The nanobody covers a surface of a DUF4274 domain-containing protein from Anaerolineae that is made mostly of loops and helical residues, with a small contribution from a strand. It meets this surface with its three complementarity-determining regions (CDRs) and part of its framework.

Target sequence: MKNMKRSREKASRESGQSLPMPEQRKRLLIERTFTQHEFDRISLGLIAHEMEDKWFVFAEDMQVNFHRSWTGHCIYQIRLEKRDEEYAVAEAWVNRDQEQYRNNDDDYDIALLFFLIDNFLLGKNTPFPLRGDLPENLPKGIYQHNVSGTAHPEIKTKKK

Starting nanobody: QVQLQESGGGLVQAGGSLRLSCAGSGRDFRLYTIAWFRQAPGKEREFVSSIGPSGGYTVYRDSVKGRFTIARDNAANAVYLQMNSLKPEDTAVYYCAALDADGRDLYWGQGTQVTVSS

Folding the sequences together gives this model.
């Protein structure tokens, strides 16, 4: 019996490995809002159960923290603010500590953050963002599987 | 930071077999996608095969499908490339590489020479 009306378990800081966002971080400039229903879904987060579950997400005090499951590195952090009947991203941060996270493309990180929110938290079907600077001899499905753990329709980000 | 060391290369006659090993250091080796690349003299480095952390997601270059098999043993921190029915055109330095969690960079081993004689 699959999908048997069990509610998704709310993730907490203790539901996975969670290292702090390092001081080497950068603000992402994001304008996005969520409905109450979307906020409720986002607040449940995401618990990693299997090796191929690459992301652990939990919410505390209107802050949503995005971790790589098995190293615990915090890659993204957003703070939400209630504005009228919606919730807006008030702050968004990305890890820029090269020992933890080696990407330095803000547009890619915004796209990946939206992909994680849309697909893993909200159940939507947003295409996976591909980097335009990947080596031509690396099959692109390997990259997508390595980052997301699942196959998704590909969409190229702009070349640098 | 993961470090990788290849072994198992050598000289073999056409039609023969070799098994390459990629030994990883560190607890996080089991979390990396591991790929084999090869580079023949005067040619660009090319993708050969890859295996995901669980061992279930494998990819092969078309020219090696059916002849090469990739496998991993996370308890041993190792990935293996079994190469059968070797041909002279398989002669190359073989490198293992770990794809970092962010998918931007590859961490390379030192390489192992495979020479297939007629």
């Amino acid at each position: 019996m699959k999908n048997m009306k069990r509610s998704r378990e709310k993730a907490s800081r203790e539901s996975g490995q969670s290292l702090p966002m390092p001081e080497q971080r950068k603000r992402l400039l994001i304008e996005r809002t969520f409905t109450q229903h979307e906020f409720d879904r986002i607040s449940l987060g995401l618990i990693a159960h299997e090796m191929e579950d690459k992301w652990f997400v939990f919410a505390e005090d209107m802050q949503v923290n995005f971790h790589r499951s098995w190293t615990g590195h915090c890659i993204y952090q957003i703070r939400l603010e209630k504005r009228d009947e919606e919730y807006a991203v008030a702050e968004a941060w990305v890890n820029r500590d090269q020992e933890q996270y080696r990407n330095n493309d803000d547009d890619y990180d915004i796209a990946l953050l939206f992909f994680l929110i849309d697909n893993f938290l909200l159940g939507k079907n947003t295409p996976f963002p591909l980097r335009g600077d990947l080596p031509e001899n690396l099959p692109k499905g390997i990259y997508q599987h390595n980052v997301s753990g699942t196959a998704h329709p590909e969409i190229k980000t702009k070349k640098k | 930071q993961v470090q990788l060391q290849e072994s198992g290369g050598g000289l073999v006659q056409a039609g023969g077999s070799l098994r390459l090993s990629c030994a990883g250091s560190g607890r996080d080796f089991r979390l990396y996608t591991i790929a084999w690349f090869r580079q023949a003299p005067g040619k660009e480095r090319e993708f050969v095969s890859s295996i995901g952390p669980s061992g279930g997601y494998t990819v092969y270059r078309d020219s090696v499908k059916g002849r090469f098999t990739i496998a991993r043993d996370n308890a041993a921190n190792a990935v293996y490339l079994q190469m059968n029915s070797l041909k002279p055109e398989d002669t190359a330095v073989y490198y293992c590489a770990a794809l970092d969690a962010d998918g931007r960079d590859l961490y390379w081993g030192q390489g192992t020479q495979v020479t297939v004689s007629s």

Residues are numbered sequentially along each chain, not by an antibody scheme. Every structure and binding effect here is computed rather than measured, and may be mistaken. Each trial makes replacements in the nanobody and is compared with the baseline, the best design up to that point.

## Trial 1: L31N+Y57N

L31N+Y57N is predicted to destabilize the complex severely. In the baseline, L31 in CDR1 rests against target W70, while Y57 in CDR2 lies against target H145 and hydrogen-bonds to the backbone of G141. Small, polar asparagines probably cannot supply the same packing, but no reliable binding arrangement emerges, and the two effects cannot be separated.

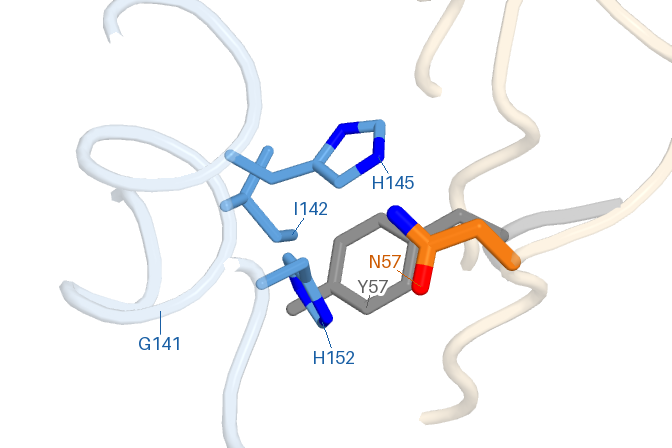
Y57N near target G141, I142 and H145, with the old side chain in gray, the new one in orange and target residues in blue. Each close-up shows one of several predicted models, with close polar atoms joined by dashes; a bond that most other predictions lack is treated as absent in the text.

## Trial 2: S54K+G103H

With S54K+G103H, the prediction is a less stable complex. S54 in CDR2 hydrogen-bonds to target E52 through both backbone and side chain; lysine keeps only packing, despite its complementary charge. In CDR3, H103 adds contacts with target E99, Q100 and R102. These gains may not repay the lost bonds.

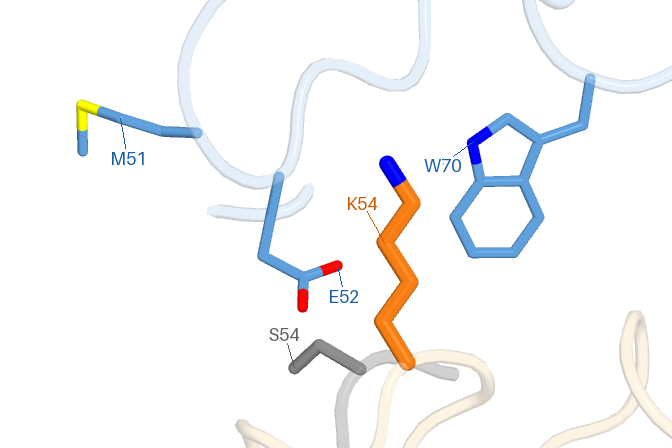
S54K beside target M51, E52 and W70.

## Trial 3: Y57F+D105A

Y57F+D105A is expected to destabilize the complex greatly. Phenylalanine lacks the hydroxyl with which Y57 can bond to the target's G141 backbone, and alanine cannot form the salt bridge from D105 in CDR3 to target R102. Either loss could matter, as the model finds no dependable placement for this nanobody.

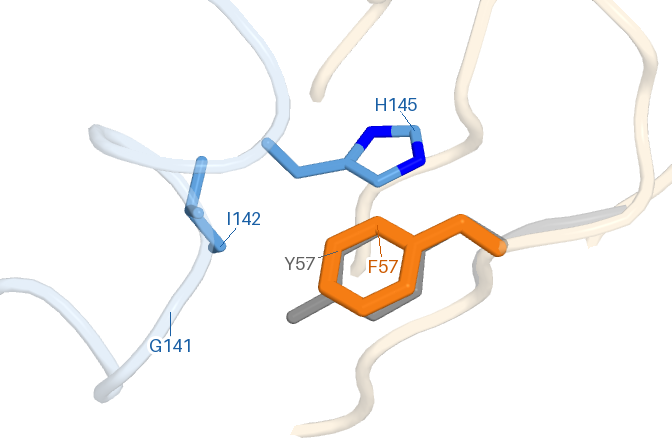
Y57F with target G141, I142 and H145.

## Trial 4: T33S+G52H

A large destabilization is predicted for T33S+G52H. T33 in CDR1 hydrogen-bonds to target N146, and G52 in CDR2 only grazes target E52. Serine retains a hydroxyl, whereas histidine adds a ring where there was no side chain. Crowding is plausible, but the bound arrangement is too uncertain to show it.

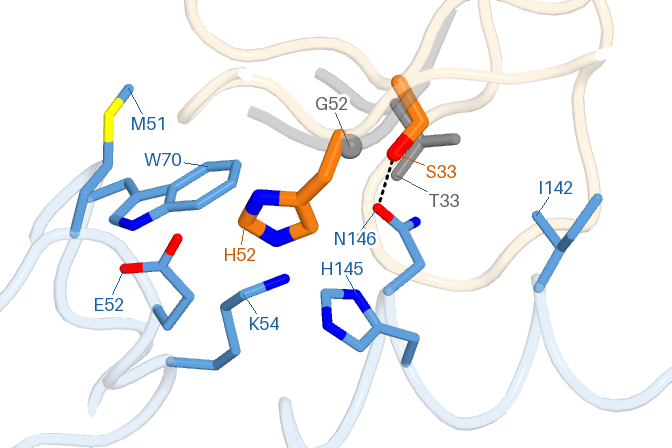
G52H and T33S among target E52, H145 and N146.

## Trial 5: S54R+L99V

S54R+L99V is predicted to destabilize the complex. Arginine gives up the serine's bonds to target E52 and lies against target M51 and W70 instead, so a second positive side chain fails to pair with the glutamate. In CDR3, the shorter valine scarcely reaches target L138 and N146, against which L99 packs. Both changes may contribute.

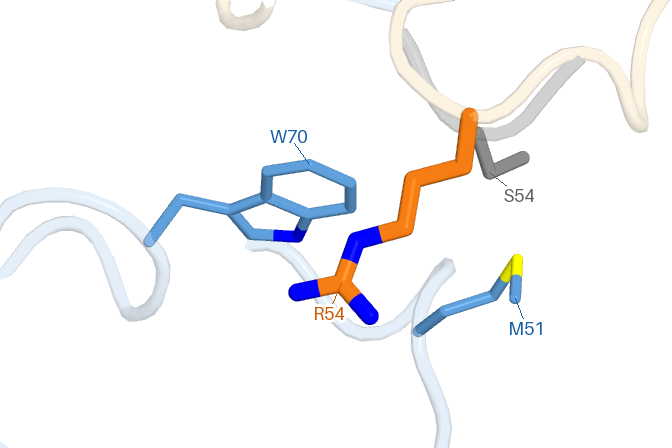
S54R near target M51 and W70, with the old binder laid onto the new pose.

## Trial 6: Y57R

Y57R alone sharply destabilizes the modelled complex and leaves no credible binding arrangement. Arginine can donate hydrogen bonds, but its flexible, charged chain is apparently a poor substitute for a phenolic ring against target G141 and H145. This trial isolates the importance of position 57.

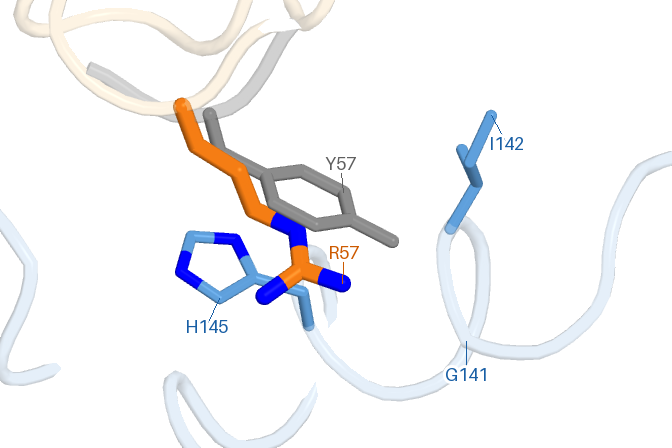
Y57R beside target G141, I142 and H145.

## Trial 7: S54G+A101P

S54G+A101P is predicted to stabilize the complex and becomes the baseline. G54 retains the backbone bond to target E52 while losing the side-chain contacts, and P101 in CDR3 preserves the alanine's backbone bond to target R68. The contacts do not explain the gain. Glycine may ease the CDR2 turn, or proline may hold CDR3 in a suitable shape.

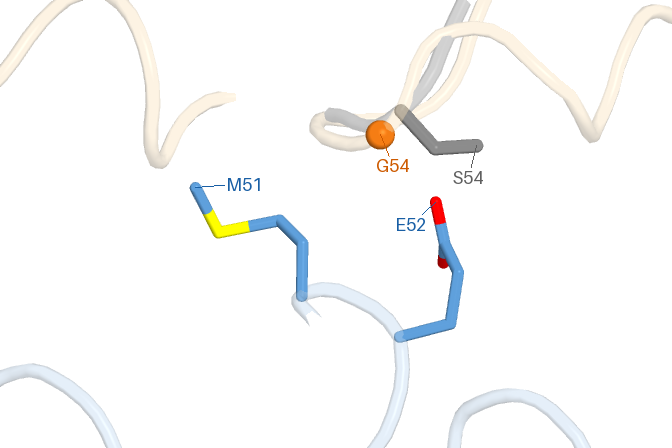
S54G next to target M51 and E52.

## Trial 8: L99H+Y107Q

The computed effect of L99H+Y107Q is destabilizing. Where leucine packs against target N146, histidine adds hydrogen bonds and also touches target L138 and Y143. At the end of CDR3, Q107 loses the tyrosine's faint contact with target R102, and the nanobody's D105 loses its salt bridge to that residue. This loss, or the cost of burying a polar ring, may outweigh the additions.

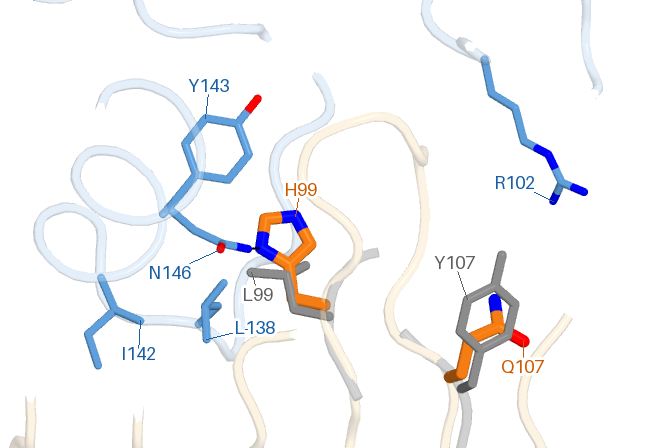
L99H and Y107Q with target R102, L138, Y143 and N146.

## Trial 9: R104F+L106F

R104F+L106F stabilizes the predicted complex, and both CDR3 replacements are carried forward. R104 forms a salt bridge with target D133 but sits close to the like charge of target R131. F104 instead nestles among target Y108, L130, R131, L134 and Y143. F106 reaches target E136, L138 and Y143, whereas leucine has no lasting contact.

The nanobody's framework residues F37 and R45 also engage target E136, although D105 loses its bridge to target R102. Covering nonpolar surface and relieving repulsion probably account for the gain.

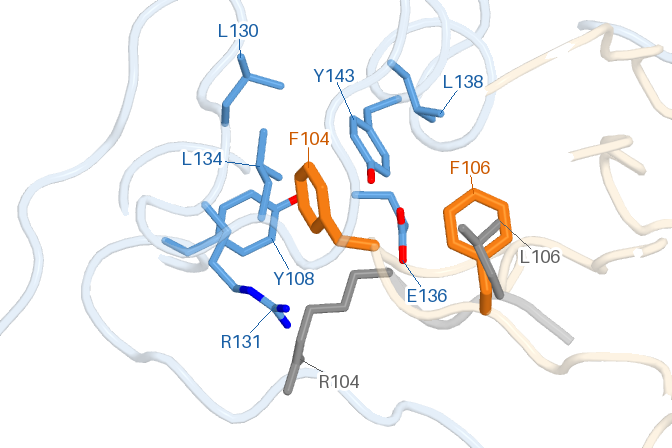
R104F and L106F among target Y108, L130, R131, L134, E136, L138 and Y143.

## Trial 10: F104V+F106L

F104V+F106L is predicted to destabilize the complex. Valine still touches target R131, L134 and Y143 but falls short of Y108 and L130. The restored L106 only brushes target N137 and L138, and the F37 and R45 contacts with target E136 disappear. Smaller hydrophobic side chains seem to fill this region less well.

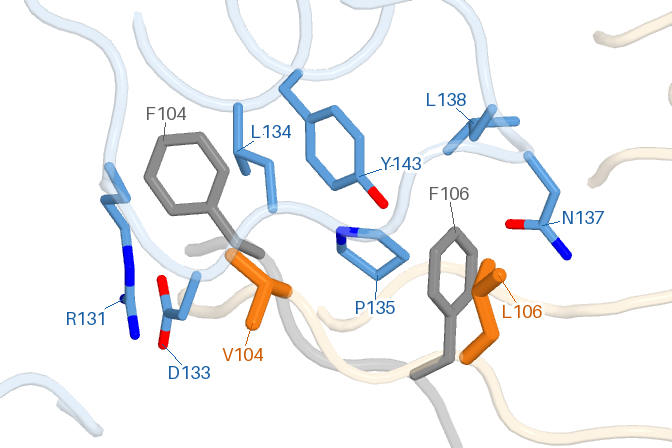
F104V and F106L near target R131, L134, N137, L138 and Y143.

## Trial 11: D102L+F104Y

For D102L+F104Y, the model predicts a far less stable complex. D102 in CDR3 makes a salt bridge to target R68 and a backbone bond to target N103; leucine loses both, though it packs against target R68, I75 and Y101. Y104 gains a hydrogen bond to target Y108 but loses contact with L130. Removing the charge pair is a likely cost, though the added hydroxyl may also fit poorly.

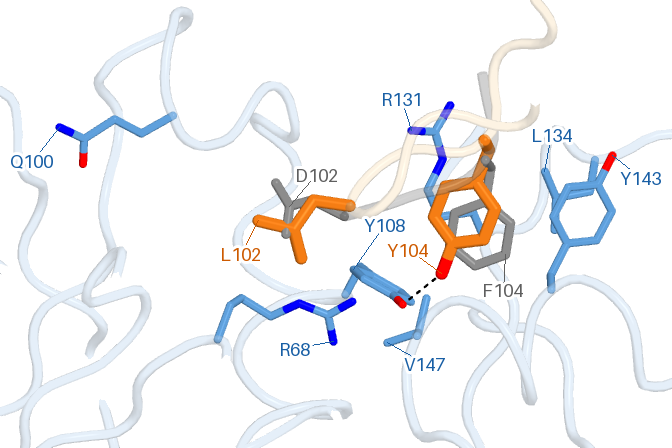
F104Y and D102L with target R68, Y108, R131, L134 and Y143.

## Trial 12: F104A

F104A is predicted to destabilize the complex strongly. Alanine stays in contact with target R131 and L134 but cannot reach Y108, L130 or Y143. The nanobody's F37 and R45 also let go of target E136. This single replacement suggests that the ring both fills its own site and helps seat the framework.

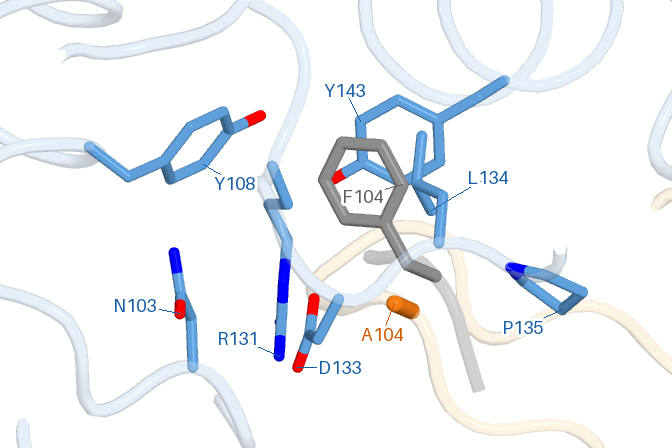
F104A beside target Y108, R131, L134 and Y143.

## Trial 13: Y57S+G103R

Y57S+G103R causes a major loss of predicted stability. Serine makes none of the tyrosine's contacts with target G141 and H145. R103 trades the glycine's backbone bond to target N146 for contacts with target E99, Q100 and R102. The nanobody shifts, and T33 also loses its bond to N146. Either replacement could drive this displacement.

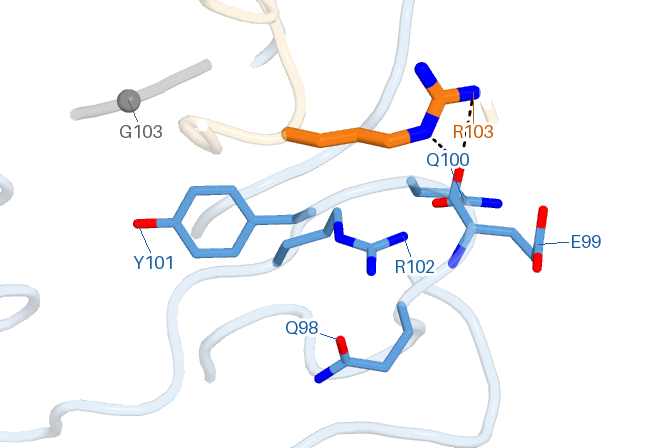
G103R near target E99, Q100 and R102, with the old binder laid onto the new pose.

## Trial 14: L31A

L31A is expected to destabilize the complex substantially. Alanine still touches target W70, so the local contacts explain little, though a methyl group presumably covers less of the indole. Farther away, the nanobody's F37 and R45 lose target E136, and D102 loses its bond to target N103. Leucine may help position the whole nanobody.

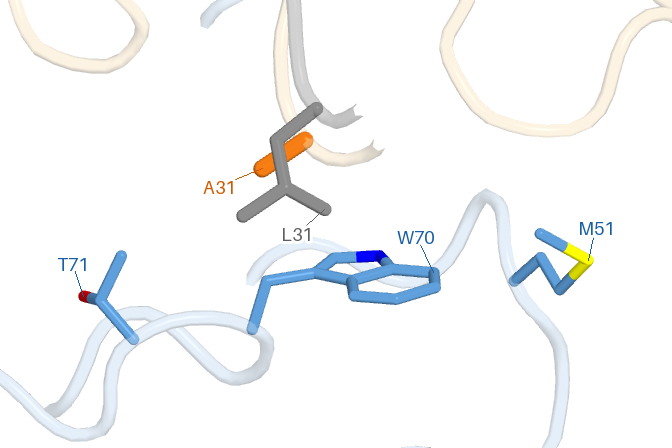
L31A with target M51, W70 and T71.

## Trial 15: R30Y

R30Y leaves predicted stability essentially unchanged and is not retained. The CDR1 arginine only skims target M51, and tyrosine makes similarly marginal contact with target M51 and W70. Neither side chain seems engaged enough for its chemistry to matter much.

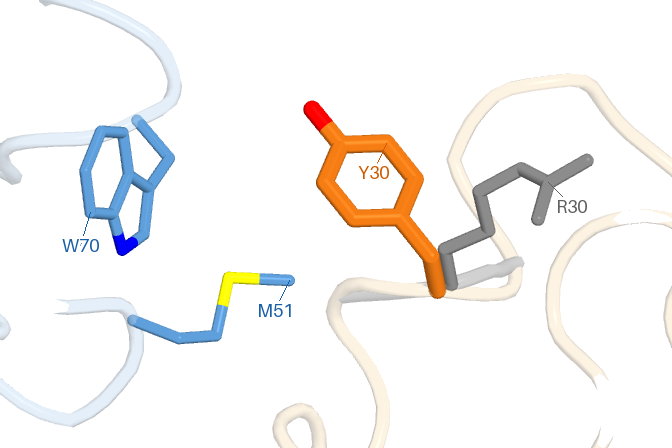
R30Y near target M51 and W70.

## Trial 16: G52S

G52S is predicted to stabilize the complex and joins the baseline. Glycine has no persistent target contact here, whereas serine hydrogen-bonds to target E52. A small hydroxyl appears to reach the glutamate without the crowding suspected for histidine, which probably outweighs the lost contact between the nanobody's F106 and target Y143.

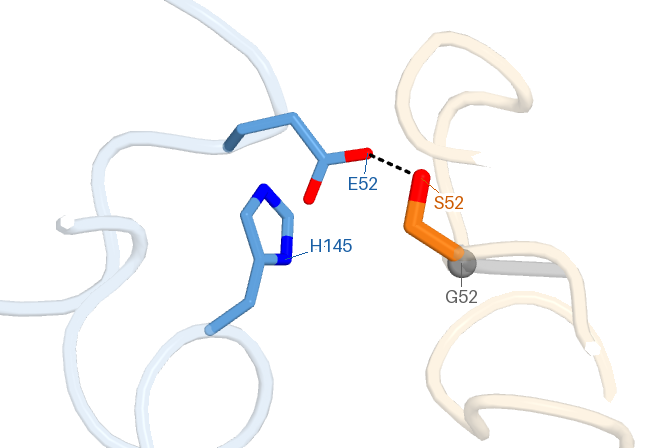
G52S with target E52 and H145.

## The resulting interface

The best design carries G52S+S54G+A101P+R104F+L106F. Its interface is modelled with confidence, and the complex is predicted to be far more stable than the starting one.

Final nanobody: QVQLQESGGGLVQAGGSLRLSCAGSGRDFRLYTIAWFRQAPGKEREFVSSISPGGGYTVYRDSVKGRFTIARDNAANAVYLQMNSLKPEDTAVYYCAALDPDGFDFYWGQGTQVTVSS

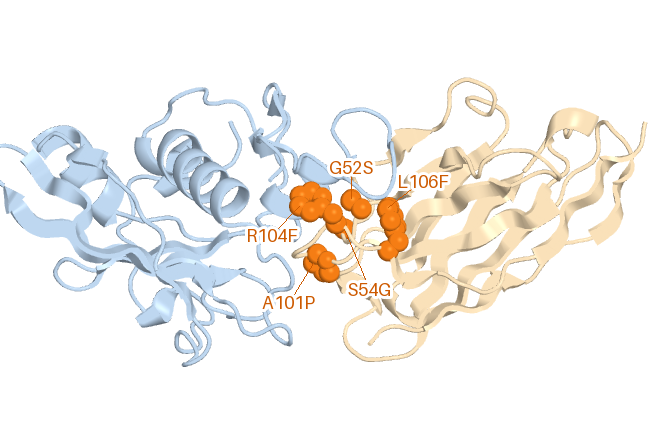
The whole final complex, with the target in pale blue, the nanobody in pale orange and side chains that differ from the start as orange spheres.

The predictions favor a binder that covers the target's nonpolar surfaces with substantial side chains. Single replacements give the clearest support to L31 against target W70, Y57 against target I142 and H145, and F104 among target Y108, R131, L134 and Y143. Phenylalanine at 106 and leucine at 99 are also favored, though tested only in pairs. Framework residues F37 and F47 extend this packing over target L138, P139 and I142.

Around these contacts, the models favor well-placed polar groups. Target E52 takes hydrogen bonds from S52 and the G54 backbone, and target N146 bonds to T33. The nanobody's D102 pairs with target R68, and its R45 with target E136. G54 and P101 are favored together, while position 30 accepts either arginine or tyrosine.

The predictions argue against shrinking positions 31 or 104 and against replacing Y57. More tentatively, they disfavor long basic side chains at 54, bulk at 52 or 103, and removal of the negative charge at 102.